# Nanobody designs against a Flavobacterium sigma 54 modulation/S30EA-like ribosomal protein

The starting design was a 119-residue nanobody (VHH), modelled against the sigma 54 modulation/S30EA-like ribosomal protein of Flavobacterium. All structures, and all gains, losses and ties in binding, were computed rather than measured.

Target sequence: MQIQYNISNIGEEDQRIVERLDDLFNSNLSRFTEKITRLEVHLSDENSHKEGQNDKRCMLEARIAGVSPIAVTSQASSFDEASKIASGKLKNKLDTIFDKLKN

Starting design: QVQLVESGGGLVQAGGSLRLSCTASGRTSDIYEMAWFRQAPGKEREFLATVGWNSGSPYYMDSVKGRFTISRDKGKNTVYLQMDSLKPEDTAVYYCTAEDLGNIEDDYWGQGTQVTVSS

Modelled complex:
Amino acid sequence: MQIQYNISNIGEEDQRIVERLDDLFNSNLSRFTEKITRLEVHLSDENSHKEGQNDKRCMLEARIAGVSPIAVTSQASSFDEASKIASGKLKNKLDTIFDKLKN
Amino acid sequence: QVQLVESGGGLVQAGGSLRLSCTASGRTSDIYEMAWFRQAPGKEREFLATVGWNSGSPYYMDSVKGRFTISRDKGKNTVYLQMDSLKPEDTAVYYCTAEDLGNIEDDYWGQGTQVTVSS
């Protein structure tokens, strides 16, 4: 699984965020890593004027051969938290999609 | 078009327990996740927990981890929130949400159920 990061409006965020998120996504999506050819990760600060608010957005888009792109989004007070929530949503969405394909 | 109806709210003393239920109806076959949020007066809504509809796997925010338990019963199209060790800070309107395969950004929301925790 290749992971591509697109980070915008992210101010002075920790430069190690990509390393932490690589570990997160590979762990949480481990059952799908052979199906996902590319995971696109979009991080944006939706409103930097509201510090401490749920204004950090994570959008995940999974590319799977022969399937339309699969996307989820989340917001939280930090990018780490938003990414945890989005990865869980993607896992749940993929579980449902692949369960329907079996039957 | 999914309709969500919460129930089980009420008045409880601090340290007590409540079990919330949320039943989904309508086009429910594409639901992949259900969740609980809450909103106290004058505050932004707060995400609490989710459960994967197919897997039953839960995720909890730190604020409720260890005290709240989310679960679901697919046969009844129902998600539950067991709330233990309740505190006055847990006083809020509790909302159930569902996400389905056809929606990317917007969830379905119930009308909410009031939980009041007295000291």

Residues are numbered sequentially along each chain, not by an antibody scheme. The nanobody lay mainly along a lysine-rich target helix running through Glu81 to Lys100. Its CDR1 and CDR3 met the stretch from Lys89 onward, where binder Asp30 formed a salt bridge with target Lys100. Binder Phe47, Tyr59 and Met61 rested on target Ile85, Lys84 and Glu81, respectively. Each design was made from, and compared with, the best one so far, called the template.

1. G52A added a methyl group to the binder's Gly52 in CDR2, which had only grazed target Asn92. It was predicted to reduce affinity sharply. The model could not place this design with confidence. The position may have lacked room for a side chain, or the loop may have needed glycine's backbone flexibility.

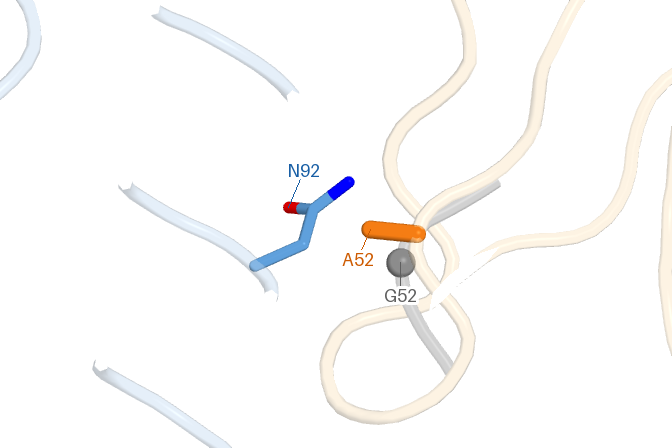
G52A beside target Asn92, with the old side chain in gray, the new one in orange and target residues in blue. These views use one predicted model apiece and draw its polar contacts as dashes; some don't hold up in repeat predictions, and the text doesn't count them.

2. Y32V put a small branched side chain in place of the binder's Tyr32 in CDR1, which had lain against target Asn92, Lys93 and Thr96. The computed verdict was a large loss. No reliable binding geometry emerged. Valine probably could not cover the stretch of helix spanned by the tyrosine.

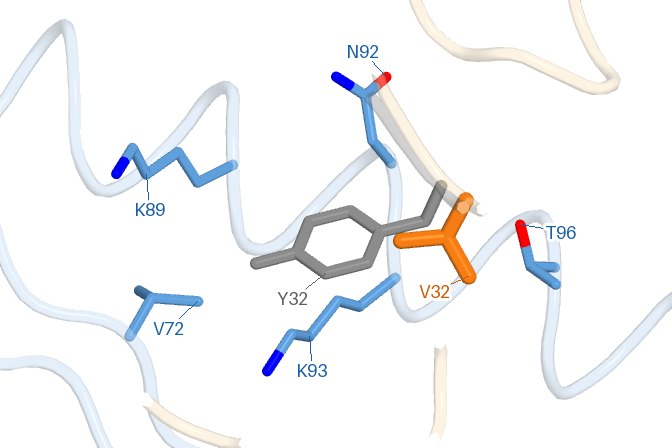
Y32V among target Lys89, Asn92, Lys93 and Thr96.

3. Y32E placed an acid at the same binder position, removing the ring that met target Asn92, Lys93 and Thr96. With it in place, predicted binding fell steeply. The complex was again uncertain. A charge complementary to the nearby lysines was apparently no substitute for tyrosine's broad, polar-tipped side chain.

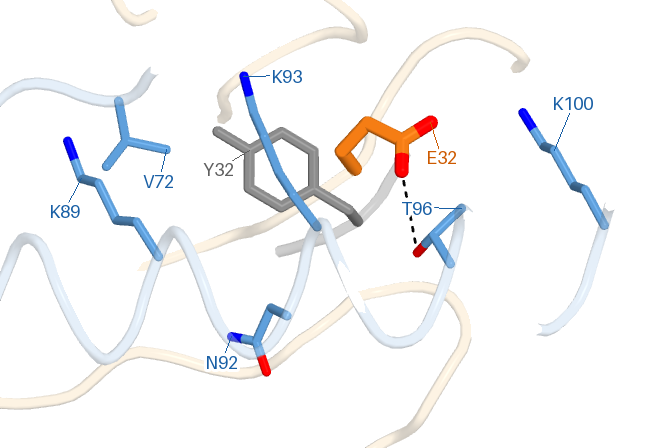
Y32E with target Lys89, Asn92, Lys93, Thr96 and Lys100.

4. L101A shortened the binder's Leu101 in CDR3, which had nestled among target Lys93, Thr96, Ile97 and Lys100. The modelled consequence for complex formation was a large loss. The design had no dependable placement. Lysine stems, a threonine methyl and an isoleucine make a nonpolar patch, which alanine was probably too small to fill.

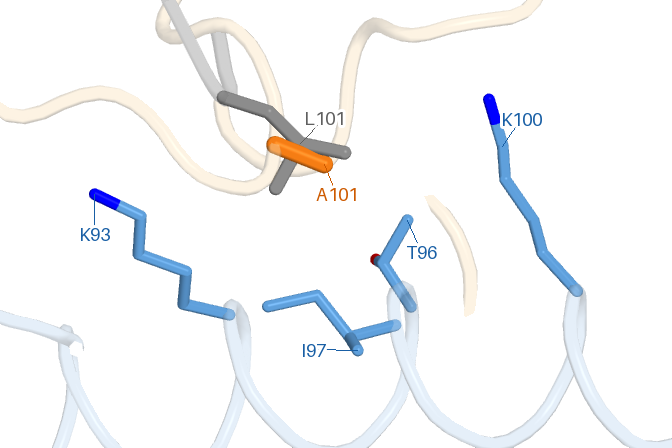
L101A facing target Lys93, Thr96, Ile97 and Lys100.

5. N54K and L101Y were made together. The binder's Asn54 in CDR2 had touched target Asp99, and its Leu101 had occupied the patch around target Ile97. Predicted affinity worsened greatly. No trustworthy complex was obtained, so there was no evidence that the lysine paired with Asp99. Either mutation could have been responsible.

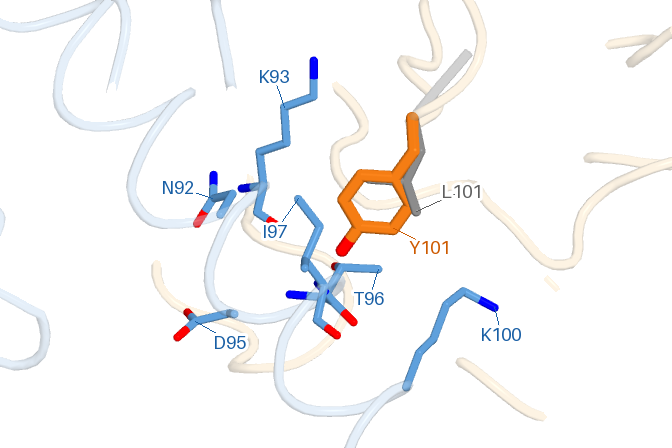
L101Y, laid onto the template's pose, with target Lys93, Thr96, Ile97 and Lys100.

6. N54R and L101F changed the same binder residues, which had contacted target Asp99 and the Ile97 patch, to arginine and phenylalanine. Per the model, binding moved far downward. The orientation on the target was unresolved. Omitting the ring's hydroxyl had not rescued the pairing of a long basic residue with an aromatic one, though their effects could not be separated.

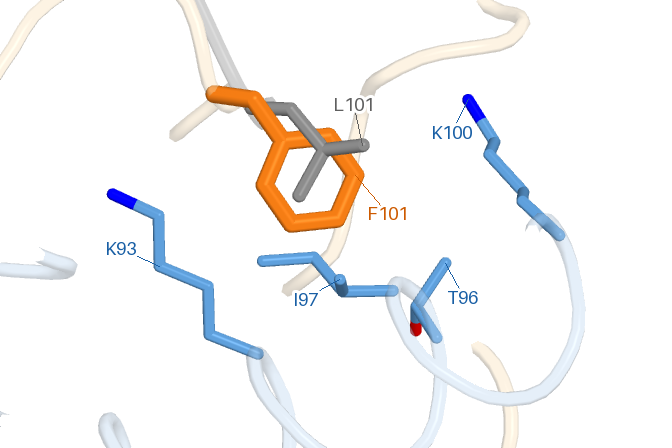
L101F with target Lys93, Thr96, Ile97 and Lys100.

7. L101T gave the binder a shorter, partly polar residue where leucine had met target Lys93, Thr96, Ile97 and Lys100. It was predicted to weaken binding greatly. Thr101 kept Thr96 and Ile97 but reached neither lysine, while binder Asn103 gained a backbone hydrogen bond to Lys93. As with alanine, incomplete coverage of the patch was the likely cost.

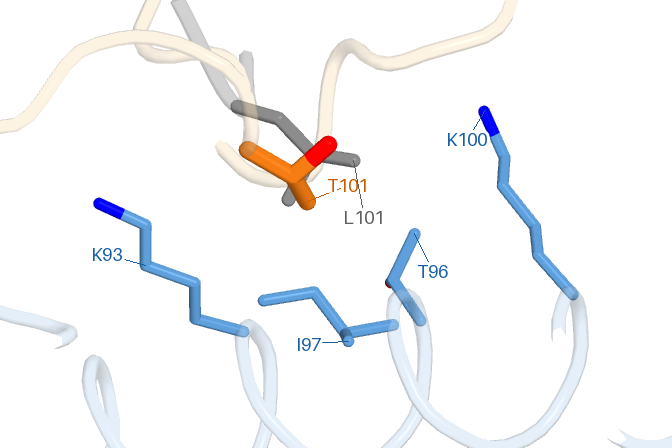
L101T against target Lys93, Thr96, Ile97 and Lys100.

8. G52H introduced an imidazole ring at the binder glycine that had brushed target Asn92. The computed result was a heavy loss. His52 leaned on Asn92 and hydrogen-bonded to its backbone and to target Thr96, and binder Ile104 reached target Ala71. However, binder Glu33 lost its salt bridge with target Lys89. The new contacts did not account for the outcome, but the alanine result also suggested that a side chain here disturbed the fit.

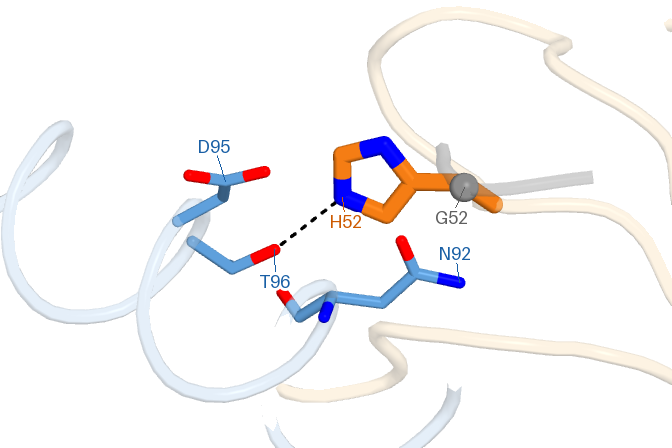
G52H near target Asn92, Asp95 and Thr96.

9. E33N replaced the binder's Glu33 in CDR1, which had lain against target Lys89 in a salt bridge and hydrogen-bonded to target Asn92. Predicted binding rose, and this design became the template. Asn33 gave up Lys89 but kept the hydrogen bond and settled against Asn92. In the framework, binder Phe37 reached target Ile85, and Phe47 gained packing and a backbone hydrogen bond with target Glu81. Binder Ser29 lost its hydrogen bond to target Lys100, and binder Glu105 left target Thr73. The shorter, neutral side chain may have let the framework seat more closely.

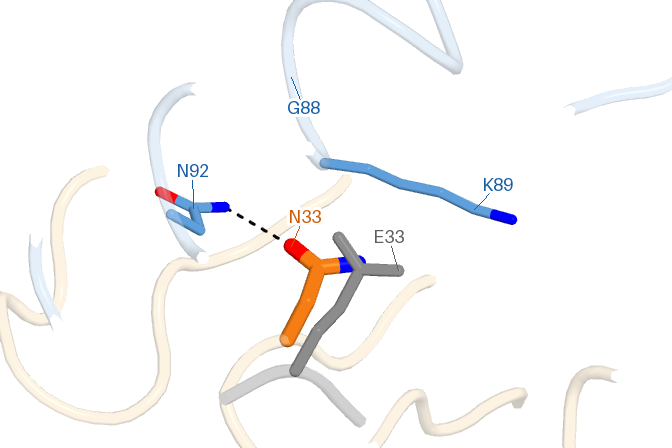
E33N with target Gly88, Lys89 and Asn92.

10. Y32F removed only the hydroxyl from the binder's Tyr32, which in the new template touched target Lys89 as well as Asn92, Lys93 and Thr96. Modelled complex formation suffered a large loss. Phe32 kept all but Lys89, and binder Ser29 regained its bond to target Lys100. The Asn33 packing, the Phe37 contact and the Phe47 hydrogen bond that had come with E33N disappeared. The hydroxyl therefore seemed to help set the nanobody's position on the helix.

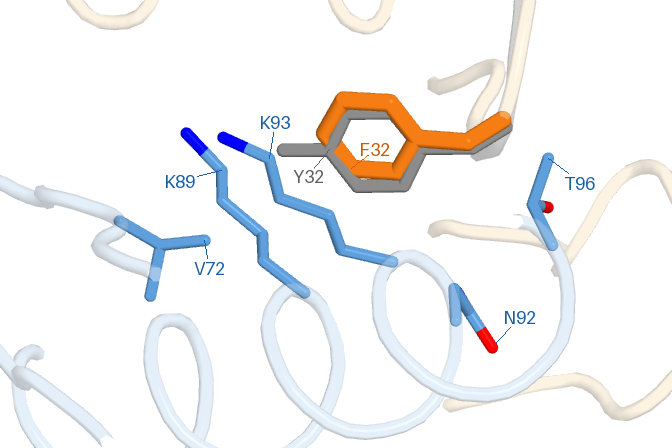
Y32F among target Lys89, Asn92, Lys93 and Thr96.

11. Y32R exchanged the same binder tyrosine, spanning target Lys89 to Thr96, for a long cation. Expected affinity worsened greatly. The model found no convincing arrangement. Arginine lacked the phenol group, like the other replacements, and may also have been repelled by target Lys89 and Lys93.

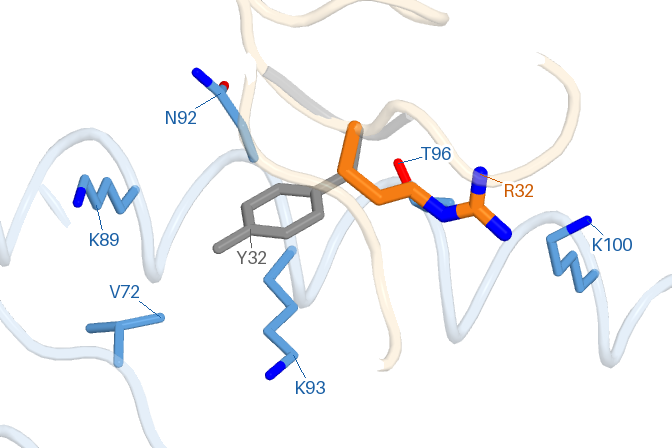
Y32R, laid onto the template's pose, with target Lys89, Asn92, Lys93, Thr96 and Lys100.

12. E99F and L101W put two aromatic residues into the binder's CDR3. Glu99 had rested on target Lys89 and formed a salt bridge with it, and Leu101 had filled the patch around target Ile97. Computed binding dropped far below the template's. No credible complex formed. The rings may have crowded the helix, but neither was tested alone.

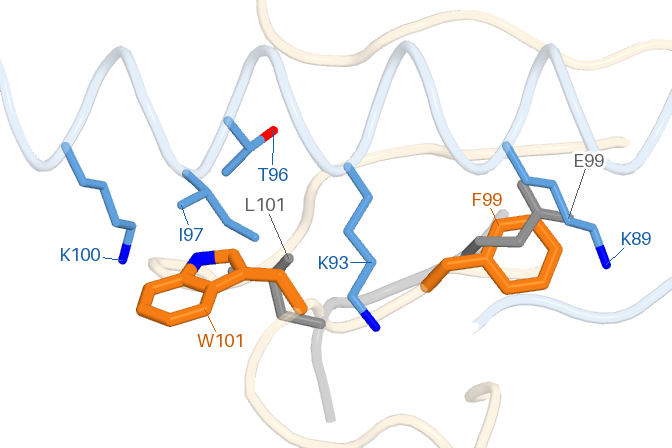
L101W and E99F with target Lys89, Lys93, Thr96, Ile97 and Lys100.

13. Y32L and E105Y were combined. The binder's Tyr32 had covered target Lys89, Asn92, Lys93 and Thr96, and its Glu105 in CDR3 had by then formed a salt bridge with target Arg57, on a strand. The pair was predicted to reduce affinity severely. Its placement was uncertain. The loss matched the other Tyr32 replacements, although E105Y could also have contributed.

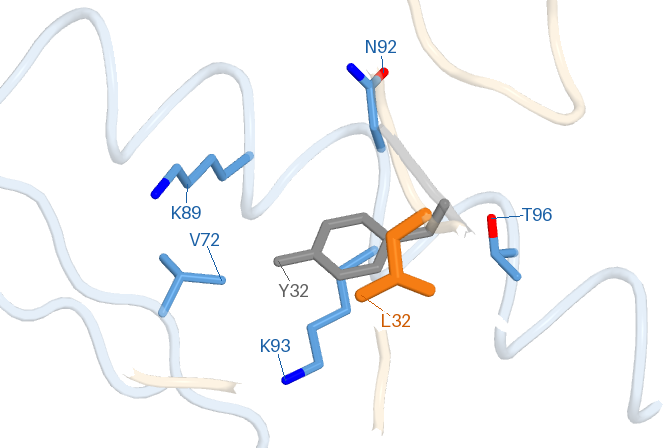
Y32L, laid onto the template's pose, with target Lys89, Asn92, Lys93 and Thr96.

14. N54T changed the binder's Asn54, which in this template touched and hydrogen-bonded to target Thr96. The computed verdict was a gain, and the mutation was carried into the template. Thr54 kept a hydrogen bond to Thr96 and extended its packing to target Asp95 and Asp99. A compact side chain offering both a hydroxyl and a methyl probably fitted this part of the helix more snugly.

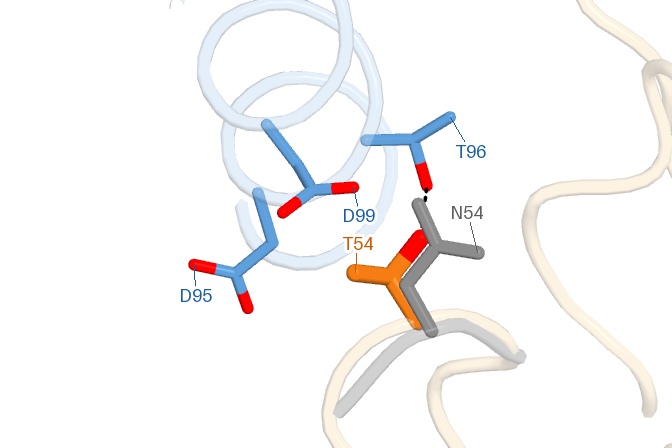
N54T against target Asp95, Thr96 and Asp99.

15. T50N and E99Q were made together. The binder's Thr50 in CDR2 had just reached target Asn92, and its Glu99 had both packing and a salt bridge with target Lys89. With the pair in place, predicted binding rose, and both joined the template. Asn50 lightly touched target Ile85, Gly88, Lys89 and Asn92, while Gln99 stayed against Lys89 without the charge pairing. Neutral amides may have suited this part of the interface, as at position 33, but neither mutation could be credited alone.

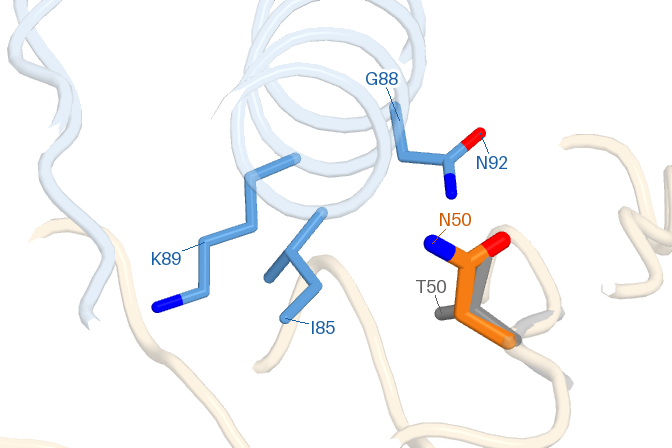
T50N near target Ile85, Gly88, Lys89 and Asn92.

16. E105N shortened and neutralized the binder's Glu105, the salt-bridge partner of target Arg57. Modelled complex formation showed essentially no difference, and the template was kept. Asn105 only skimmed target Arg57 and Thr73. The salt bridge probably contributed little, as is common for ion pairs exposed to water.

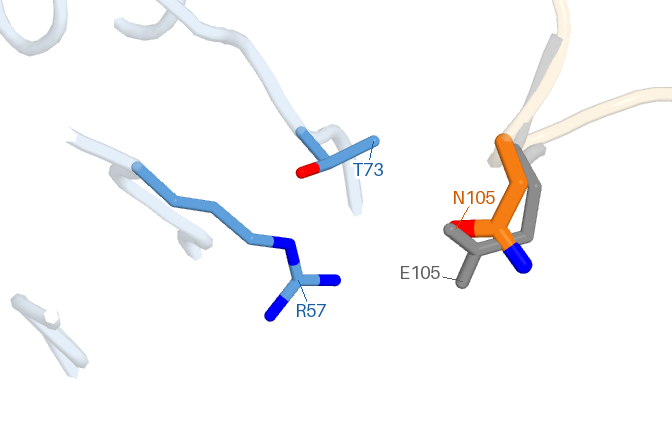
E105N beside target Arg57 and Thr73.

The best design overall was design 15, carrying E33N, T50N, N54T and E99Q. It was predicted to bind far better than the starting design, and its interface was modelled with confidence.

Final design: QVQLVESGGGLVQAGGSLRLSCTASGRTSDIYNMAWFRQAPGKEREFLANVGWTSGSPYYMDSVKGRFTISRDKGKNTVYLQMDSLKPEDTAVYYCTAQDLGNIEDDYWGQGTQVTVSS

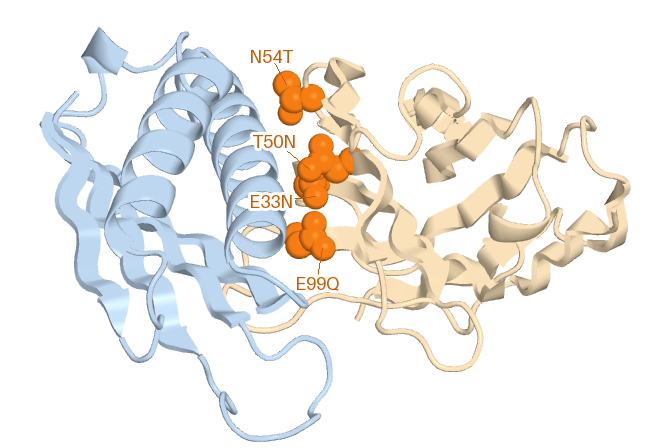
The whole final complex, with the target in pale blue, the binder in pale orange and the side chains that differ from the start as orange spheres.

The predictions favored a binder that closely followed the target helix from Glu81 to Lys100. They called for tyrosine at binder position 32, hydroxyl included, across target Lys89, Asn92, Lys93 and Thr96. They also favored leucine at 101, on the nonpolar patch around target Ile97, and glycine at 52. Compact polar residues did well nearby, with Asn33 bonding to target Asn92 and Thr54 to target Thr96. Asn50 and Gln99 were favored as a pair. Framework Phe37 and Phe47 covered target Ile85.

The target's many lysines did not make acids the preferred choice everywhere. The final model kept salt bridges from binder Asp30 to target Lys100 and from binder Asp107 to target Lys89, but acids at 33, 99 and 105 appeared dispensable. The predictions argued against replacing Tyr32, adding a side chain at 52 or shrinking Leu101. Aromatic residues at 101 and long basic ones at 54 also fared poorly, though these were seen only alongside other mutations.